User: What is the target, and where does the antibody sit on it?

Target: MRSVRMYVRLPRAQVALFRFLLEACEGLALFTSLGSDADGREVLCLRCAPGAEAELRAFLSRARGECGAEMLGCGERCAAPARR

Starting Fv: VH: QVQLQQSDAELVKPGASVKISCKASGYTLTDYDMHWVKQKPEQGLEWIGYIFLKFGAIKYNEKFKGKATLTADKSSSTAYMQLNSLTSEDSAVYFCKMSGSRYWGQGTTLTVSS VL: DIVMTQSQKFMSTSLGNRVSVTCKASQNVFDYLAWFQQKPGQSPKTLIYSASTRASGVPDRFTGSGSGTDFTLTINNVQSEDLAEYFCQQYVNSPYTFGGGTKLEIK

Structure prediction before any mutation:
Amino acid sequence: MRSVRMYVRLPRAQVALFRFLLEACEGLALFTSLGSDADGREVLCLRCAPGAEAELRAFLSRARGECGAEMLGCGERCAAPARR
Amino acid sequence: QVQLQQSDAELVKPGASVKISCKASGYTLTDYDMHWVKQKPEQGLEWIGYIFLKFGAIKYNEKFKGKATLTADKSSSTAYMQLNSLTSEDSAVYFCKMSGSRYWGQGTTLTVSS
Amino acid sequence: DIVMTQSQKFMSTSLGNRVSVTCKASQNVFDYLAWFQQKPGQSPKTLIYSASTRASGVPDRFTGSGSGTDFTLTINNVQSEDLAEYFCQQYVNSPYTFGGGTKLEIK
């Protein structure tokens, strides 16, 4: 019914590592690429179940150090998309 | 061609507020982060924050939370930075910088003086 | 916060020489490293982004190298117009911190 969306930006070269790490957290989240920004960073849209939000945030905190992943104010954007 | 045109220099009294503008031309403001940077003589460059309208993202250097407020107006292609409760420590040149742009704004000199 | 260190605050060289400006990050910044040039009385201009990619219009005598924590801006065949201050900046995570700068003098 409801899914949580988070937008993340990271080095394009680190996306494969990010995918590998996320897949090791079986069933935590899926992502799609929204393309690269002008400085070569890839923008991802992650989706997870509402009950997994805290775990996804913990994963993203670790990914910041490992992959250079930066969250792009997802709470506001996740509430704004008219997708339910 | 990308251009960033900032508002004119400001001379203000302590305790006042100022709003510095940065008008972007040659690209779509919403598609890139707009960054703000402070430069004091002999103290180098400090990153203040960015606004990224496409995602509704606003990020601040913790040092500038409460001091700076970043906004933007898509229809006028202009980003803004408001600085509050000004003190002499806020006297500096302030630059806007768009992600992907090779060029920075020309700078806005702020002088806070009694 | 990620601390960016440029250990040489001043450097002096002669026309035609090769000079290297170094920048060290306190933690891994991958290739999220930019170099800027600021000539006296001017705004900064981007020279290099993504550690080694020259911005449009930047002469090929400017090269960036390094990854992770150790980065170098190399200026070959130094010209008189290269008199400037050079800064590095990481943009991997906020706050996007700058190095302290290296002033290049041409003797």
């Amino acid at each position: 019914m409801r899914s949580v969306r988070m937008y993340v930006r990271l080095p394009r070269a680190q996306v494969a590592l990010f995918r590998f790490l996320l897949e090791a957290c079986e069933g935590l989240a899926l992502f799609t690429s929204l393309g690269s920004d002008a400085d070569g960073r890839e923008v991802l849209c992650l989706r997870c179940a509402p009950g997994a939000e805290a775990e996804l945030r913990a994963f993203l905190s670790r990914a910041r150090g490992e992959c250079g992943a930066e969250m792009l104010g997802c709470g506001e954007r996740c509430a704004a998309p008219a997708r339910r | 061609q990308v251009q960033l045109q900032q508002s004119d220099a400001e001379l203000v009294k302590p305790g006042a507020s100022v709003k510095i503008s940065c008008k972007a031309s040659g690209y779509t403001l919403t598609d890139y982060d707009m960054h703000w940077v402070k430069q004091k003589p002999e103290q180098g460059l400090e990153w203040i924050g960015y606004i990224f309208l496409k995602f509704g993202a606003i990020k601040y250097n913790e040092k500038f939370k409460g001091k700076a407020t970043l906004t933007a107006d898509k229809s006028s292609s202009t980003a803004y930075m408001q600085l509050n409760s000004l003190t002499s420590e806020d006297s500096a040149v302030y630059f806007c910088k768009m992600s992907g742009s090779r060029y920075w704004g020309q700078g806005t000199t702020l002088t806070v003086s009694s | 916060d990620i601390v960016m260190t440029q250990s040489q605050k001043f450097m002096s060289t002669s026309l035609g020489n090769r000079v290297s400006v170094t920048c060290k990050a306190s933690q891994n910044v991958f290739d999220y490293l930019a170099w800027f040039q600021q000539k006296p009385g001017q705004s900064p201009k981007t020279l290099i982004y993504s550690a080694s990619t020259r911005a449009s219009g930047v002469p090929d005598r400017f090269t960036g190298s390094g990854s992770g924590t150790d980065f170098t801006l190399t200026i070959n065949n130094v010209q008189s117009e290269d008199l400037a201050e050079y800064f590095c900046q990481q943009y991997v995570n906020s706050p996007y911190t700058f190095g302290g700068g290296t002033k290049l003098e041409i003797k």

Advisor: It is a DUF4911 domain-containing protein from Humidesulfovibrio. The site spans strands bearing R9 and R41, neighbouring loops with P11, D39, E70 and L72, and a helix carrying R64. Binder residues are marked heavy or light and numbered sequentially along each chain; unmarked residues are the target's. All structures and outcomes here are computed, not measured.

User: In the first trial, does heavy G100L/light Y96L leave binding intact?

Advisor: No, it is predicted to impair binding. Heavy L100 keeps the backbone hydrogen bond to D39 and adds packing against R9 and R41. But leucine lacks the hydroxyl of light Y96, and that residue's hydrogen bonds to R41 and E70 disappear, which may outweigh the gain.

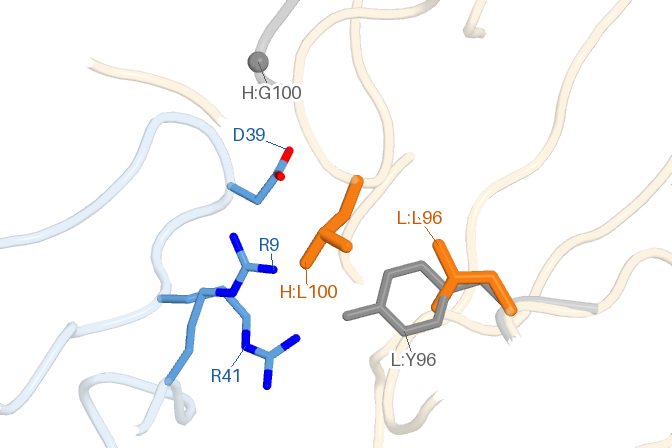
Heavy G100L/light Y96L near target R9, D39 and R41, with old side chains gray, new ones orange and target residues blue. Dashes in these pictures mark polar contacts in a single prediction; the text goes by what most predictions agree on, which may be fewer bonds.

User: How does heavy K54W/light S94Y alter recognition?

Advisor: Predicted recognition worsens sharply, with no reliable pose. Heavy K54 has no steady contact to lose, while light S94 hydrogen-bonds to R64 through its backbone. Either bulky ring might be hard to accommodate.

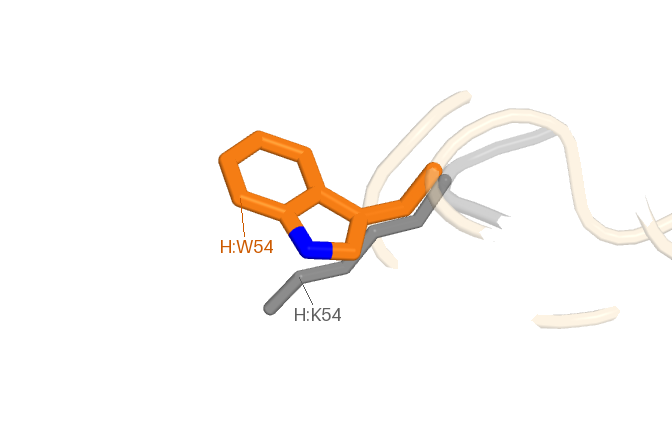
Heavy K54W overlaid on the earlier pose, with no target residue close enough to draw.

User: Is binding preserved with light Y91Q/S94F?

Advisor: No, predicted binding is reduced. Light Q91 trades ring packing on D39 and R41 for hydrogen bonds to R41. Light F94 rests against E70, giving up the bond to R64. Heavy D33 also loses its salt bridge to R41.

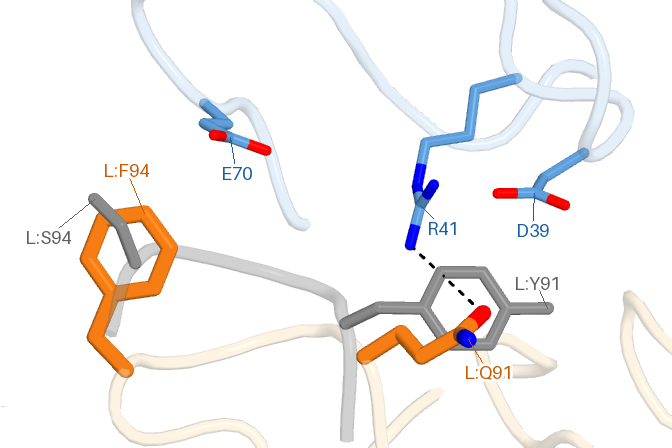
Light Y91Q/S94F near target D39, R41 and E70.

User: Does heavy S99R/light Y32I leave binding intact?

Advisor: No, modelled binding weakens, and the antibody docks differently. Heavy S99 only grazes A38 and D39, whereas the arginine lands against G75 and the like-charged R77. Light I32 meets Y7, away from the tyrosine's partners P11 and R41.

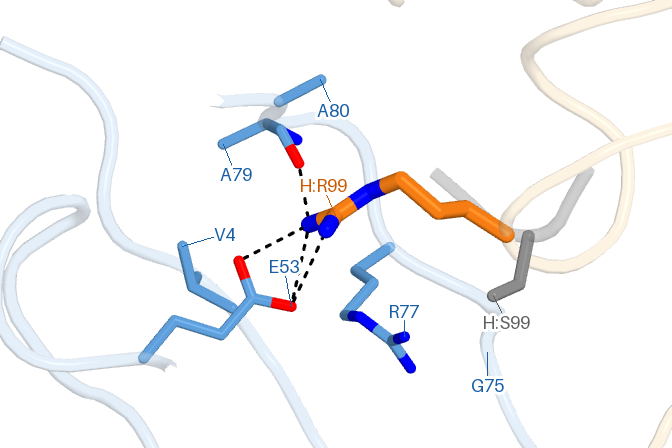
Heavy S99R near target G75 and R77, with the old binder overlaid on the new pose.

User: What does heavy D33F/light S94D do to recognition?

Advisor: It is predicted to become much worse, and no dependable pose emerges. Phenylalanine cannot replace the salt bridges from heavy D33 to R9 and R41. Light D94 also brings an acid near E70, so either substitution could be responsible.

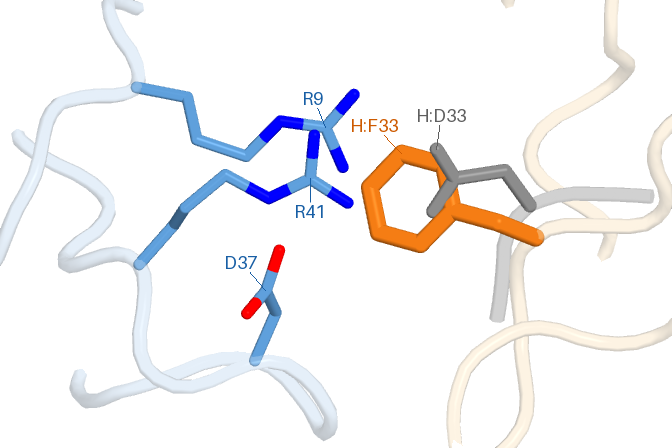
Heavy D33F overlaid on the earlier pose near target R9, D37 and R41.

User: Is binding preserved in the light F30L/S50N variant?

Advisor: No, it is expected to fall. Light N50 gains a hydrogen bond to the D39 backbone, which serine only brushes. However, light L30 loses the phenylalanine's packing against P11, Q14 and C67, suggesting that this surface needs a broad ring.

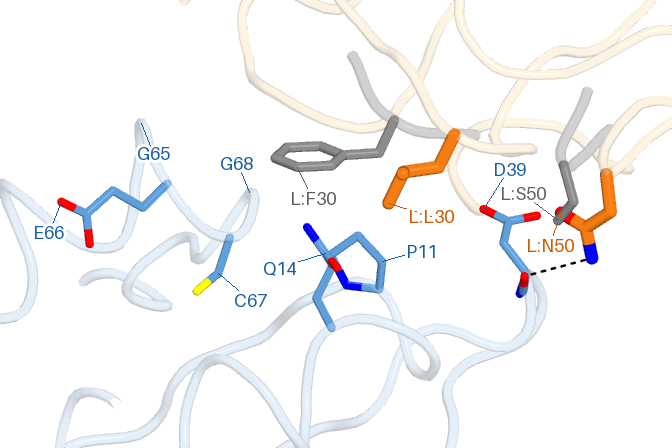
Light F30L/S50N near target P11, Q14, D39 and C67.

User: Does binding survive heavy F55Y/light Y96N?

Advisor: No, the predicted loss is large and the pose becomes uncertain. Heavy F55 lies against Y7, V43 and L72, a greasy patch where a hydroxyl may be unwelcome. Asparagine is also probably too short to make light Y96's bonds to R41 and E70.

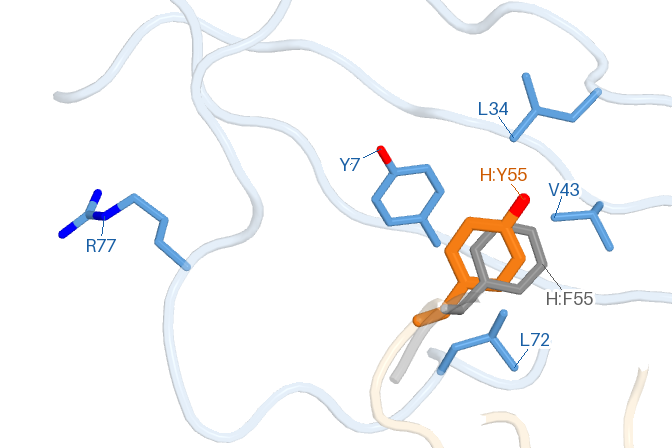
Heavy F55Y near target Y7, L34, V43 and L72.

User: How does heavy F52V/light F30S affect recognition?

Advisor: Modelled recognition deteriorates greatly, leaving no trustworthy pose. Two rings go at once: heavy F52 from R9 and L72, and light F30 from P11, Q14 and C67. The smaller replacements probably cannot cover those surfaces.

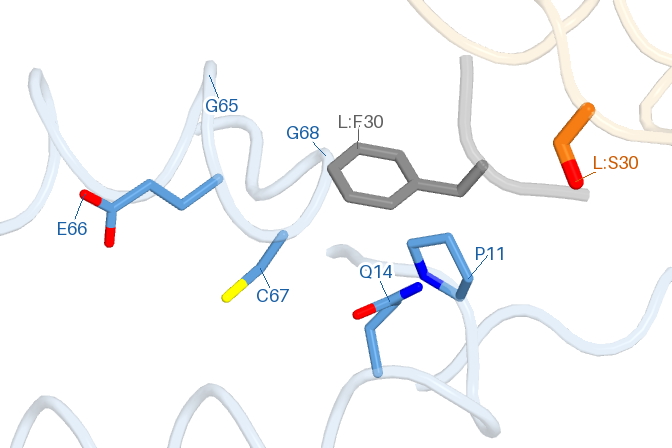
Light F30S near target P11, Q14 and C67.

User: Is binding preserved with heavy F55V/light Y32F?

Advisor: No, predicted binding drops steeply, without a settled pose. Valine is hydrophobic but may not span heavy F55's patch. Light F32 keeps the ring that lies against P11 and R41 but lacks the hydroxyl, and the two effects cannot be separated.

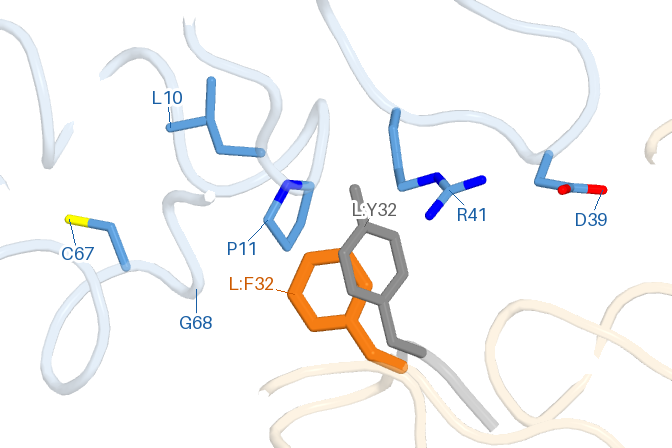
Light Y32F overlaid on the earlier pose near target P11 and R41.

User: Does heavy T28S/light N93R leave binding intact?

Advisor: Yes, and it is predicted to improve it, so this becomes the running best. Heavy position 28 makes no steady contact either way. Light N93 packs against R64, while the arginine only skims R64, G65, G68 and E70. These contacts do not explain the gain.

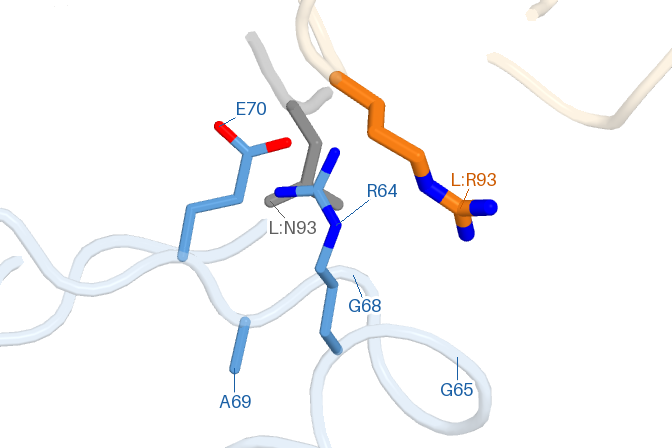
Light N93R near target R64, G65, G68 and E70.

User: On that background, how does heavy F55T/light V92I alter recognition?

Advisor: Predicted recognition worsens greatly, and no pose is convincing. Small, polar threonine replaces a ring touching Y7, L34, V43 and L72. Light V92 already sits against P11, so isoleucine might add crowding.

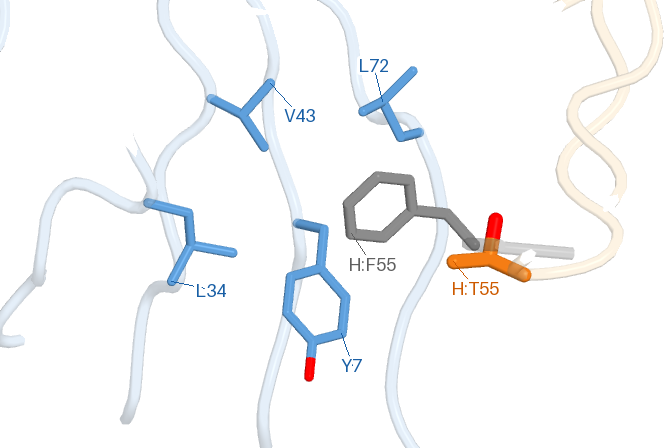
Heavy F55T overlaid on the earlier pose near target Y7, L34, V43 and L72.

User: Is binding preserved with heavy F52W/light Y32D?

Advisor: It is preserved and improved in the prediction, giving a new running best. Heavy F52 now touches only L72, whereas tryptophan also reaches R9 and V43. Light D32 gives up tyrosine's packing on P11 and G40 and its hydrogen bonds to the R12 and G40 backbones. It forms a salt bridge with R41, while heavy D33 loses its own. Broader packing and the new charge pairing could both contribute.

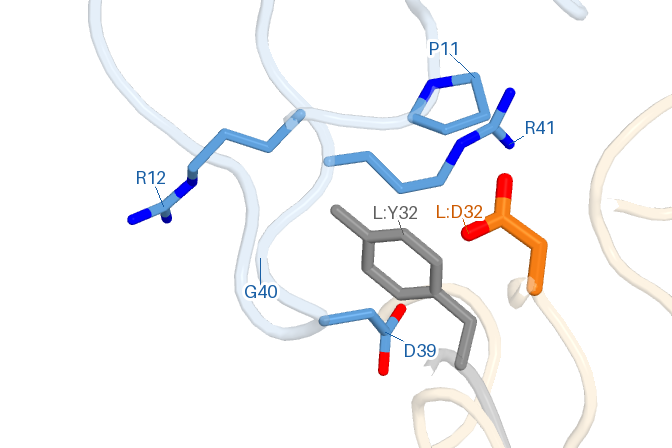
Light Y32D near target P11, R12, G40 and R41.

User: Does heavy L53Y/light Y91I leave binding intact?

Advisor: No, it is predicted to impair binding severely. Heavy position 53 has no steady contact before or after. Light I91 retains the tyrosine's packing on D39 and R41 and its backbone bond to R41, so the contacts leave this loss unexplained.

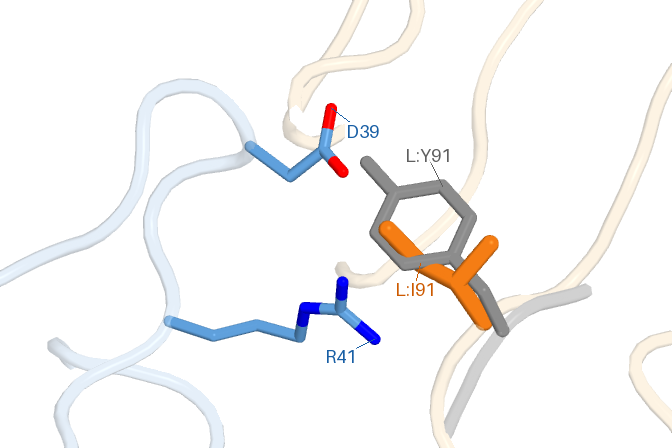
Light Y91I near target D39 and R41.

User: How does recognition change with heavy Y50E/S99A?

Advisor: It is much poorer in the model. Heavy E50 gains a salt bridge to R9, but the tyrosine's bond to the G73 backbone goes, as does heavy W52's packing on R9. Heavy A99 loses serine's bond to D39 and most contact with A38. The new charge pair apparently cannot compensate.

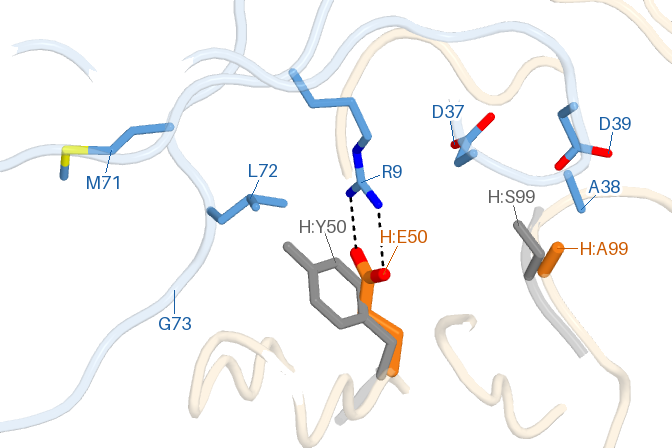
Heavy Y50E/S99A near target R9, A38, D39 and G73.

User: Is binding preserved with heavy W52L/light S50P?

Advisor: No, predicted binding is greatly reduced and the pose shifts. Heavy L52 just grazes R9, where tryptophan covers R9, V43 and L72. Light P50 loses serine's hydrogen bond to the D39 backbone. As with valine earlier, heavy position 52 may miss its ring.

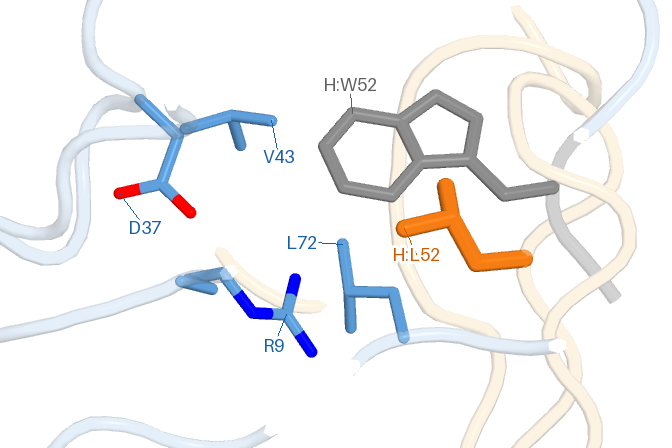
Heavy W52L near target R9, D37, V43 and L72.

User: Does binding hold up under heavy G56L/K59L?

Advisor: No, it is expected to suffer badly, with no reliable pose. Leucine cannot supply heavy K59's salt bridge to E70 or its hydrogen bond to the M71 backbone. The other leucine adds bulk where heavy G56 lightly touches C74, R77 and C78.

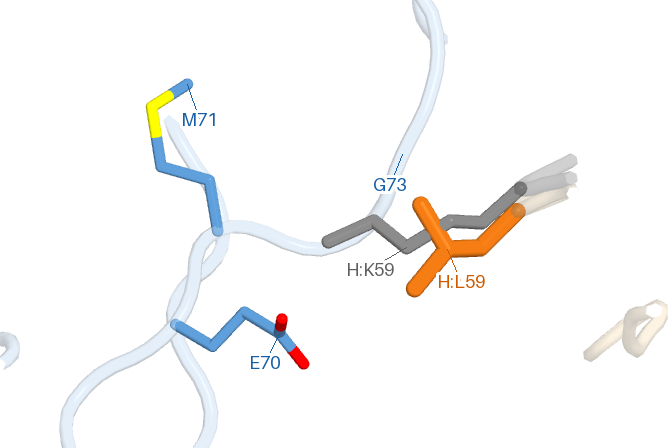
Heavy K59L overlaid on the earlier pose near target E70, M71 and G73.

User: How does heavy G56D/S99G alter recognition?

Advisor: Predicted recognition improves, and this becomes the running best. Heavy D56 makes no steady contact, and heavy G99 only brushes A38 and D39, losing serine's hydrogen bond. Heavy K59 gains a bond to the G73 backbone, which may help, though neither substitution explains the gain directly. The result suggests that losing the serine was not the main problem in heavy Y50E/S99A.

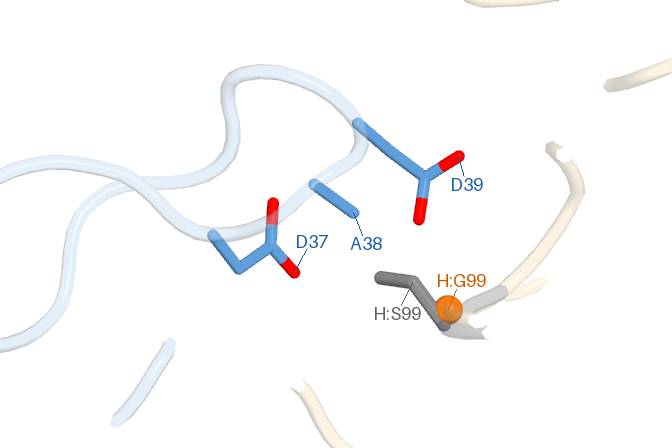
Heavy S99G near target D37, A38 and D39.

User: Which design is best overall?

Advisor: The one carrying heavy T28S/F52W/G56D/S99G and light Y32D/N93R. Its modelled interface is confident, and it is predicted to bind far better than the start.

Final Fv: VH: QVQLQQSDAELVKPGASVKISCKASGYSLTDYDMHWVKQKPEQGLEWIGYIWLKFDAIKYNEKFKGKATLTADKSSSTAYMQLNSLTSEDSAVYFCKMGGSRYWGQGTTLTVSS VL: DIVMTQSQKFMSTSLGNRVSVTCKASQNVFDDLAWFQQKPGQSPKTLIYSASTRASGVPDRFTGSGSGTDFTLTINNVQSEDLAEYFCQQYVRSPYTFGGGTKLEIK

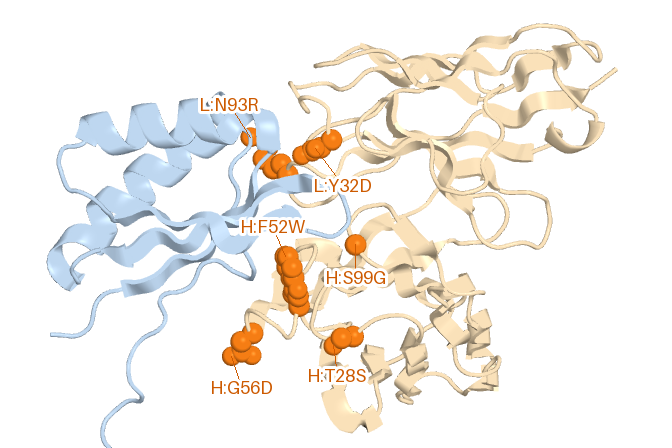
The final complex, with the target pale blue, the binder pale orange and side chains that differ from the start as orange spheres.

User: What does this target want from a binder?

Advisor: The predictions favor aromatic rings on its hydrophobic surfaces: tryptophan at heavy 52 over R9, V43 and L72, phenylalanine at heavy 55 over Y7, L34, V43 and L72, and phenylalanine at light 30 against P11 and C67.

Around these, they favor complementary charges and hydrogen bonds. Heavy D33 pairs with R9, and light D32 lies against R41, though it only packs there in the final model. Heavy K59 and light S94 and Y96 engage E70. Heavy Y50 bonds to the G73 backbone, light Y91 rests on D39 and R41, and light S50 and heavy G100 and S101 hold D39.

They disfavor shrinking those rings, altering heavy F55, removing the charge at heavy 33 or 59, and adding bulk at light 94 or heavy 99. Every trial pairs two substitutions, so these preferences remain inferences about individual positions.